Biochemist: The target is a DUF721 domain-containing protein from an Actinomycetes bacterium.

Target sequence: MTHRRLRPASEAVNNLVAGLRPANTLDEIQVIWAAAAGEGIAAEATPTGEVGGVLTVTCTSAVWAHELDLLAPGIIDRVNAALGDERITSLRCQSVPSRGWSRRSR

Starting minibinder: SEYEEAVEQLKEIFEENLKEGMRLLVKAVIAGFPREALEDLLEFARDSLSKAKSSDEIETYRNVVVILEDKLNQ

In silico complex, binder last:
């Protein structure tokens, strides 16, 4: 038989365990974010980047960015627990501008 | 049926190594496992949570329940 490209059931299992096409770490964190951070934080903060174990979280306000900085060790532990891997080592918390200085009186 | 075998393997992995189980669960969600497979895992996670004794088990299976409920409600 010349069907050497046959994929037996054990290979399908191996794909689950070893070889799913690598997802971006950020994509994985976005899947688990609500579980790790909790509903309240997830409503005000979103993971927006990951490089070398540094998770960037963008918050709706500077107050939330400061709050996440204070909570960072616990959030990192919960993110890694939900990933099943010690992947994240620090948070970088940032905010979008909460108001414009260039408000023009009308 | 590939997914049925993968789901059973994943359940066994959770029972032996919670961290490896979590890692593979997240990948299964991203890979787009079909609804039936995710529902099977959710039932397993709820049952496992009800039996869990250690804090690691409780945290793990609570996280699995949240992740899968969130995905299935999209």

Structural biologist: All the structures and binding outcomes here are computed predictions, not measurements.

Biochemist: The first mutant combines A6→W in binder helix 1 with K19→Q and K27→F in helix 2. A6 grazes target L16, K19 grazes target G84, and K27 forms a salt bridge with target E28. Do these mutations weaken binding?

Structural biologist: Yes, predicted binding falls sharply. No reliable pose emerges, so I can't tell which mutation is responsible.

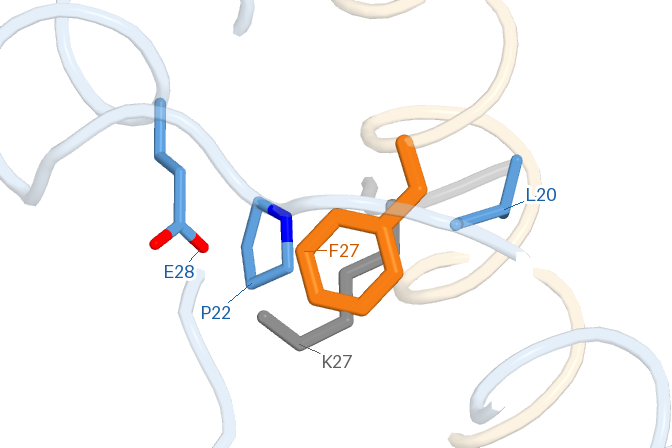
K27→F near target L20, P22 and E28, with the old side chain gray, the new one orange and target residues blue. The close-ups each come from a single predicted structure, whose polar contacts are dashed; the text counts only contacts that most of the models share.

Biochemist: What are E20→M and V26→G in helix 2, plus V66→S in helix 4, likely to do to binding? E20 has no lasting contact, while V26 rests against target E28 and V66 against target A35.

Structural biologist: Likely diminish it greatly. The binder can't be placed confidently. Losing both valines may remove useful packing, and glycine may loosen the helix.

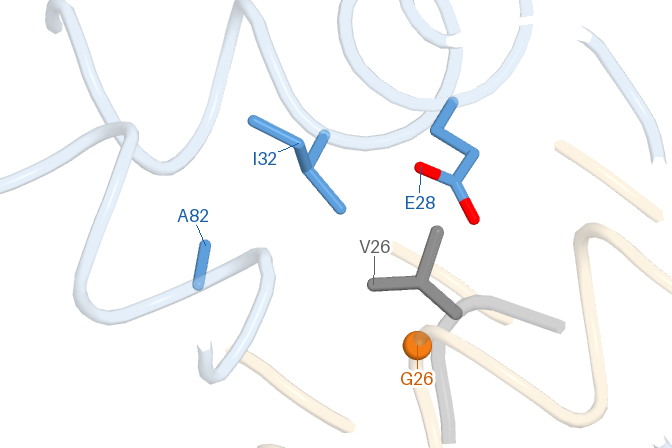
V26→G beside target E28, I32 and A82.

Biochemist: Binder I67, in helix 4, sits against target V31 and I32. Does I67→N raise, lower or preserve binding?

Structural biologist: It lowers predicted binding severely, leaving no dependable pose. Asparagine's polar amide probably suits that hydrophobic patch poorly.

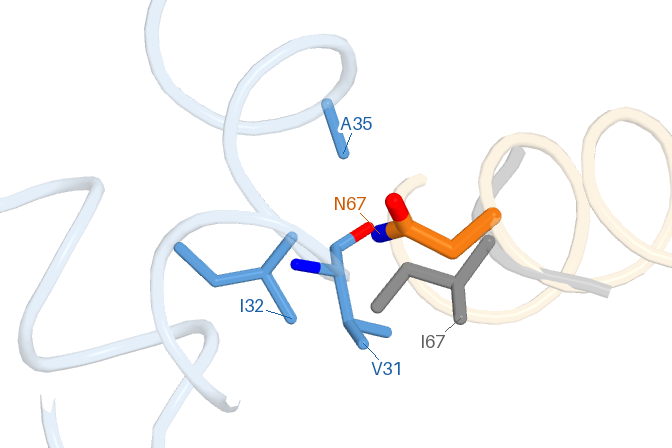
I67→N overlaid on the earlier pose, with target V31, I32 and A35.

Biochemist: Does K27→R alone weaken binding, given the lysine's salt bridge to target E28?

Structural biologist: No, it's predicted to strengthen it, and this becomes the running best. R27 lies against target V17 instead of pairing with E28. Arginine keeps the charge, and its longer reach may offer better packing.

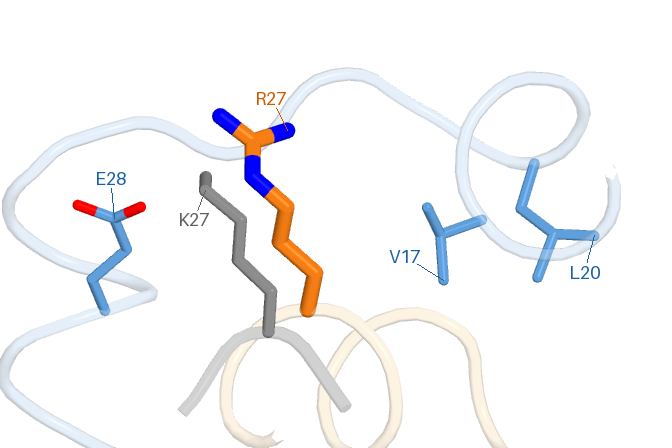
K27→R with target V17, L20 and E28.

Biochemist: With R27 kept, what are E5→R, A6→S and L24→R likely to do? In helix 1, E5 touches target A12, and A6 meets target A12 and V13. L24, in helix 2, skims target S10, V13 and N14.

Structural biologist: Likely diminish binding greatly, with no trustworthy pose. Added positive charge might be unwelcome near the target's arginine-rich N-terminus, but the three effects aren't separated here.

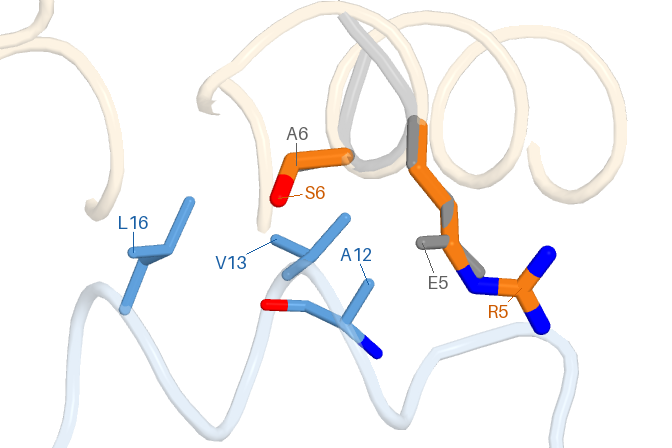
A6→S and E5→R overlaid on the earlier pose, with target A12, V13 and L16.

Biochemist: Binder Q9, in helix 1, touches target A9 and A12, hydrogen-bonding to the latter's backbone. In helix 2, V26 meets target E28 and V31, and A31 meets target V17 and L20. Do Q9→L, V26→F and A31→Q together raise, lower or preserve binding?

Structural biologist: They lower computed binding steeply, and the pose becomes uncertain. Larger side chains at 26 and 31 may crowd the interface, though neither is isolated.

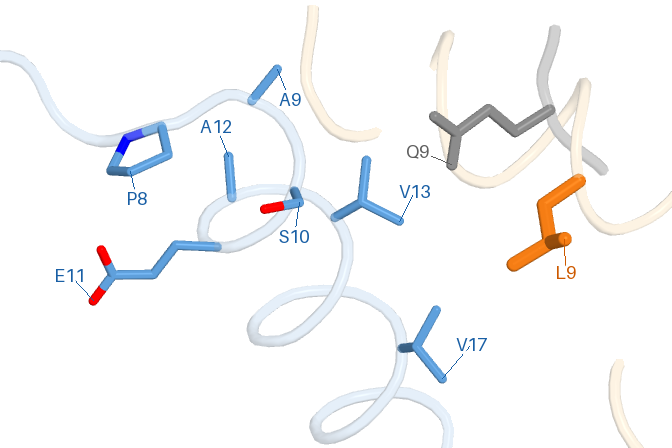
Q9→L among target A9, A12 and V13.

Biochemist: Does E2→D with I30→R weaken binding? E2, in helix 1, touches target L16, and I30, in helix 2, nestles among target A23, D27, E28 and V31.

Structural biologist: Yes, markedly, in the prediction. D2 only brushes L16. R30 keeps most of its neighbors and forms a salt bridge with target D27. Binder R23 gains target G84 and V26 gains target I32, while A31 loses target V17. The new charge pair probably can't repay the loss of isoleucine's hydrophobic fit, although D2 may contribute.

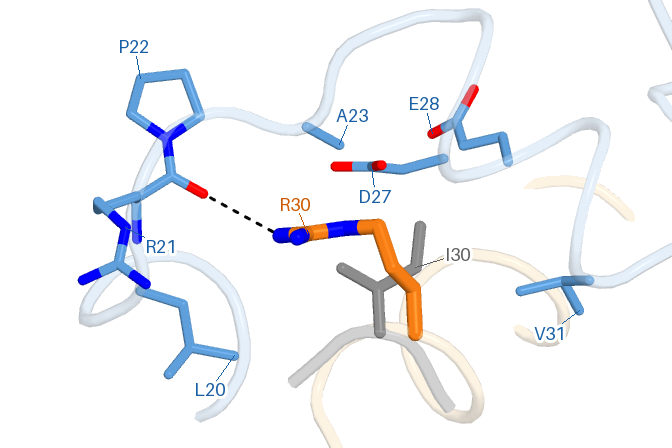
I30→R among target A23, D27, E28 and V31.

Biochemist: Binder E16, in helix 1, makes a salt bridge with target R7. What's E16→Y likely to do?

Structural biologist: Likely nothing much, so E16 stays. Tyrosine finds no stable partner, suggesting that this bridge adds little, as is common for solvent-exposed charge pairs.

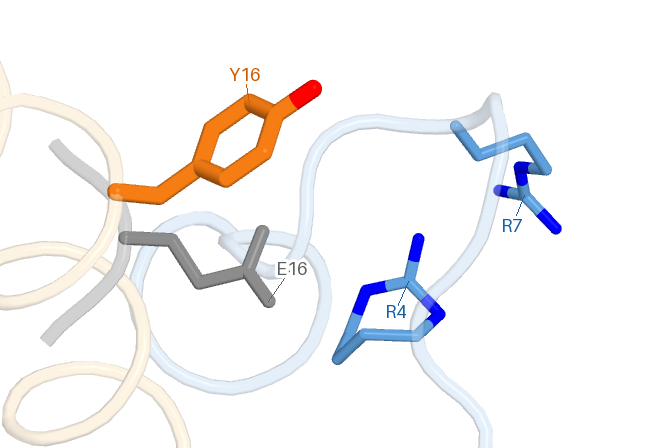
E16→Y with target R4 and R7.

Biochemist: Tell me whether L24→Q raises, lowers or preserves binding. That leucine only skims target S10, V13 and N14.

Structural biologist: It lowers predicted binding drastically, with no reliable pose. Such faint contacts don't explain that. Leucine may support the binder's own fold, which would also fit the mutant containing L24→R.

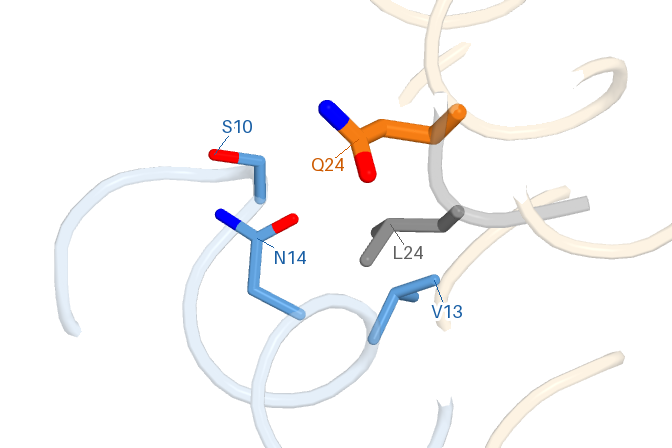
L24→Q near target S10, V13 and N14.

Biochemist: Does Q9→L weaken binding when combined with D56→K and Y61→M in helix 4? Q9 touches target A9 and hydrogen-bonds to target A12's backbone, while the other two have no lasting target contact.

Structural biologist: No, modelled binding strengthens, and all three join the running best. L9 settles against target V13, while K56 and M61 stay off the interface. The pose shifts, and binder E2, E5 and I13 lose target L16, A12 and S10, respectively. Leucine's hydrophobic contact may help, but it can't take sole credit, and it also appeared in a much poorer mutant.

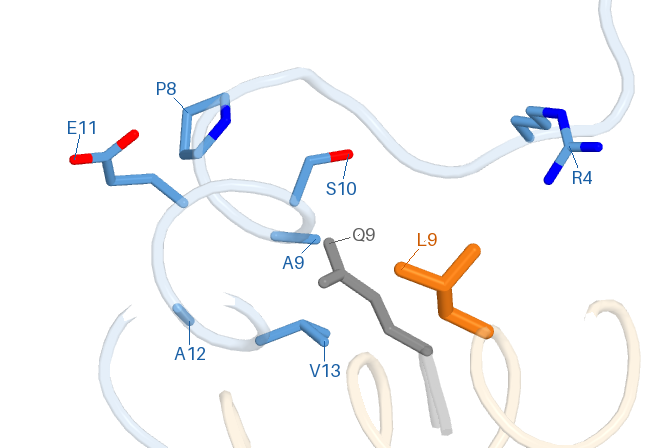
Q9→L beside target A9, S10, A12 and V13.

Biochemist: Binder A6 now touches target V13, and V29, in helix 2, touches target V31. What are A6→F and V29→I likely to do?

Structural biologist: Likely enhance binding, so both enter the running best. F6 spreads across target L16, V17 and L20, and I29 keeps V31. The pose moves again: binder E5 hydrogen-bonds to target S10 and takes over target V13 from L9, while R27 reaches target P22. The ring plausibly covers hydrophobic surface that alanine can't reach, though I29 may help too.

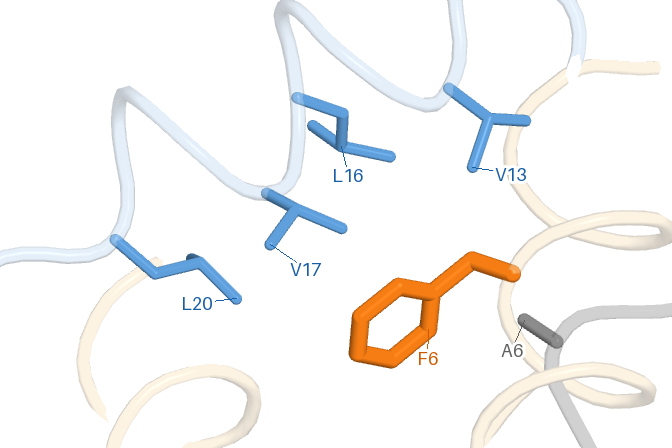
A6→F with target V13, L16, V17 and L20.

Biochemist: Binder L9 now lies against target R7, and V26 against target E28 and V31. Does L9→T with V26→R raise, lower or preserve binding?

Structural biologist: It lowers predicted binding. T9 touches target A9 and V13. R26 forms a salt bridge with target E28, meets V31 and I32, and hydrogen-bonds to A82's backbone, but approaches target R87. In the shifted pose, binder F6 gains target V13 and A31 gains target L20, while E2 loses target A12 and E5 loses target S10 and V13. Those losses and repulsion between the arginines may outweigh the gains.

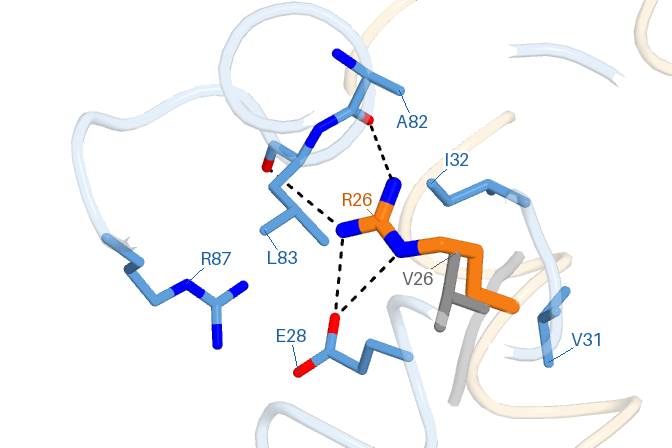
V26→R among target E28, V31, I32, A82 and R87.

Biochemist: Does I67→N weaken binding in this background, where I67 rests on target I32 and A35?

Structural biologist: Yes, the computed drop is again large, with no convincing pose. The improvements elsewhere apparently can't replace this hydrophobic contact.

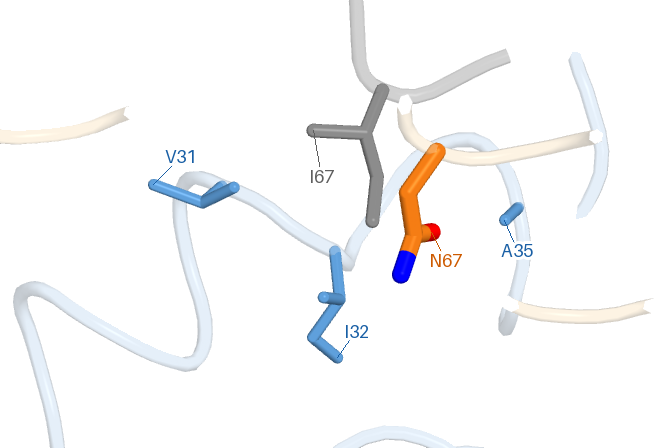
I67→N near target V31, I32 and A35.

Biochemist: What's I67→W likely to do against those same target residues?

Structural biologist: Likely diminish binding greatly, and the binder's placement is unresolved. Hydrophobicity alone seems insufficient, with tryptophan probably too bulky here.

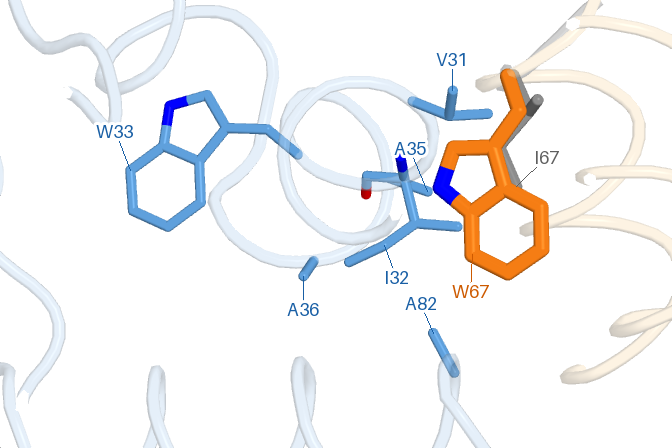
I67→W overlaid on the earlier pose, with target V31, I32 and A35.

Biochemist: Does R27→V with I67→Y raise, lower or preserve binding? R27 lies along target L20, R21 and P22, and I67 still meets target I32 and A35.

Structural biologist: It lowers expected binding heavily, without a credible pose. Tyrosine may crowd position 67 like tryptophan, and valine may be too short at 27.

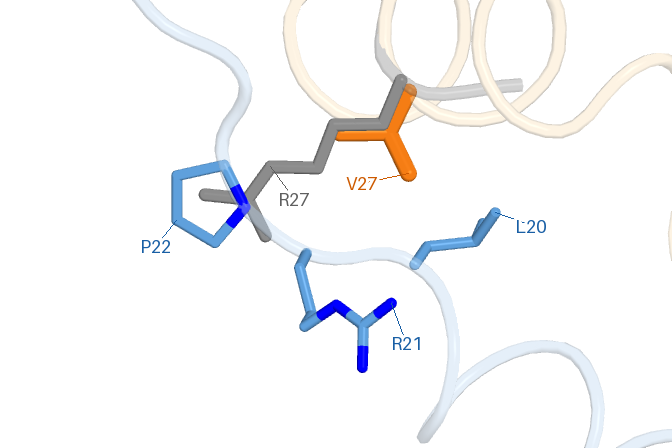
R27→V overlaid on the earlier pose, with target L20, R21 and P22.

Biochemist: Do E12→W, R27→V and A31→V weaken binding? E12, in helix 1, lies against target R7 in a salt bridge, R27 spans target L20 to P22, and A31 grazes target L20.

Structural biologist: Yes, by a wide predicted margin. W12 touches target R7 without the charge pairing. V27 and V31 both meet target L20, which binder F33 loses. The lost bridge, the shorter reach at 27 and crowding around L20 could each contribute.

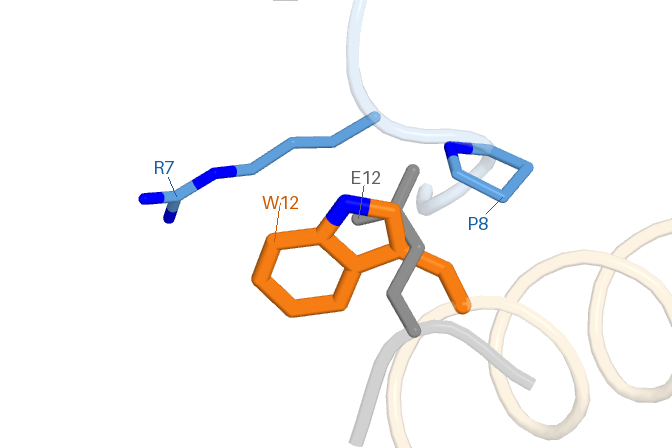
E12→W beside target R7 and P8.

Biochemist: Which design is best overall?

Structural biologist: The one carrying A6→F, Q9→L, K27→R, V29→I, D56→K and Y61→M. Its interface is modelled confidently, and it's predicted to bind far better than the start.

Its sequence: SEYEEFVELLKEIFEENLKEGMRLLVRAIIAGFPREALEDLLEFARDSLSKAKSSKEIETMRNVVVILEDKLNQ

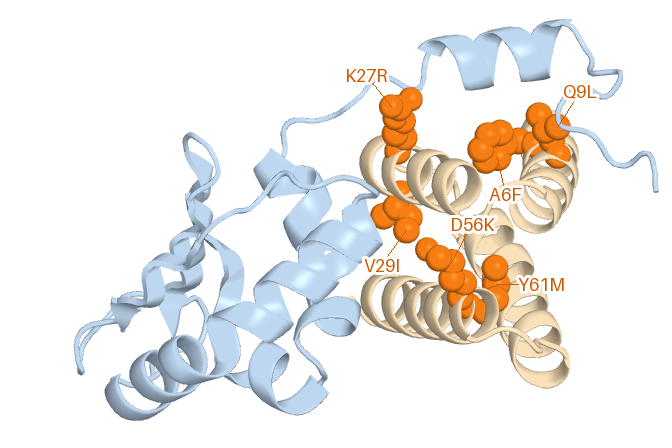
The whole final complex, with the target pale blue, the binder pale orange and side chains that differ from the start as orange spheres.

Biochemist: What does this target want from a binder?

Structural biologist: The predictions favor well-fitted hydrophobic side chains on two patches. Binder V26, I29, I30, V66 and I67 cover the target helix around V31, I32 and A35. Isoleucine at 67 has the clearest support, since polar and bulky replacements both fare badly. Binder F6 and the loop residue F33 put aromatic rings against target L16 and L20.

Around those patches, the predictions favor arginine at binder position 27 and leucine at 24. Binder E12's pairing with target R7 may be worth keeping, whereas E16 looks replaceable. They argue against arginine at 26 or 30, even with a new salt bridge, and against shortening 27 or enlarging 31, although those warnings rest on combined mutations.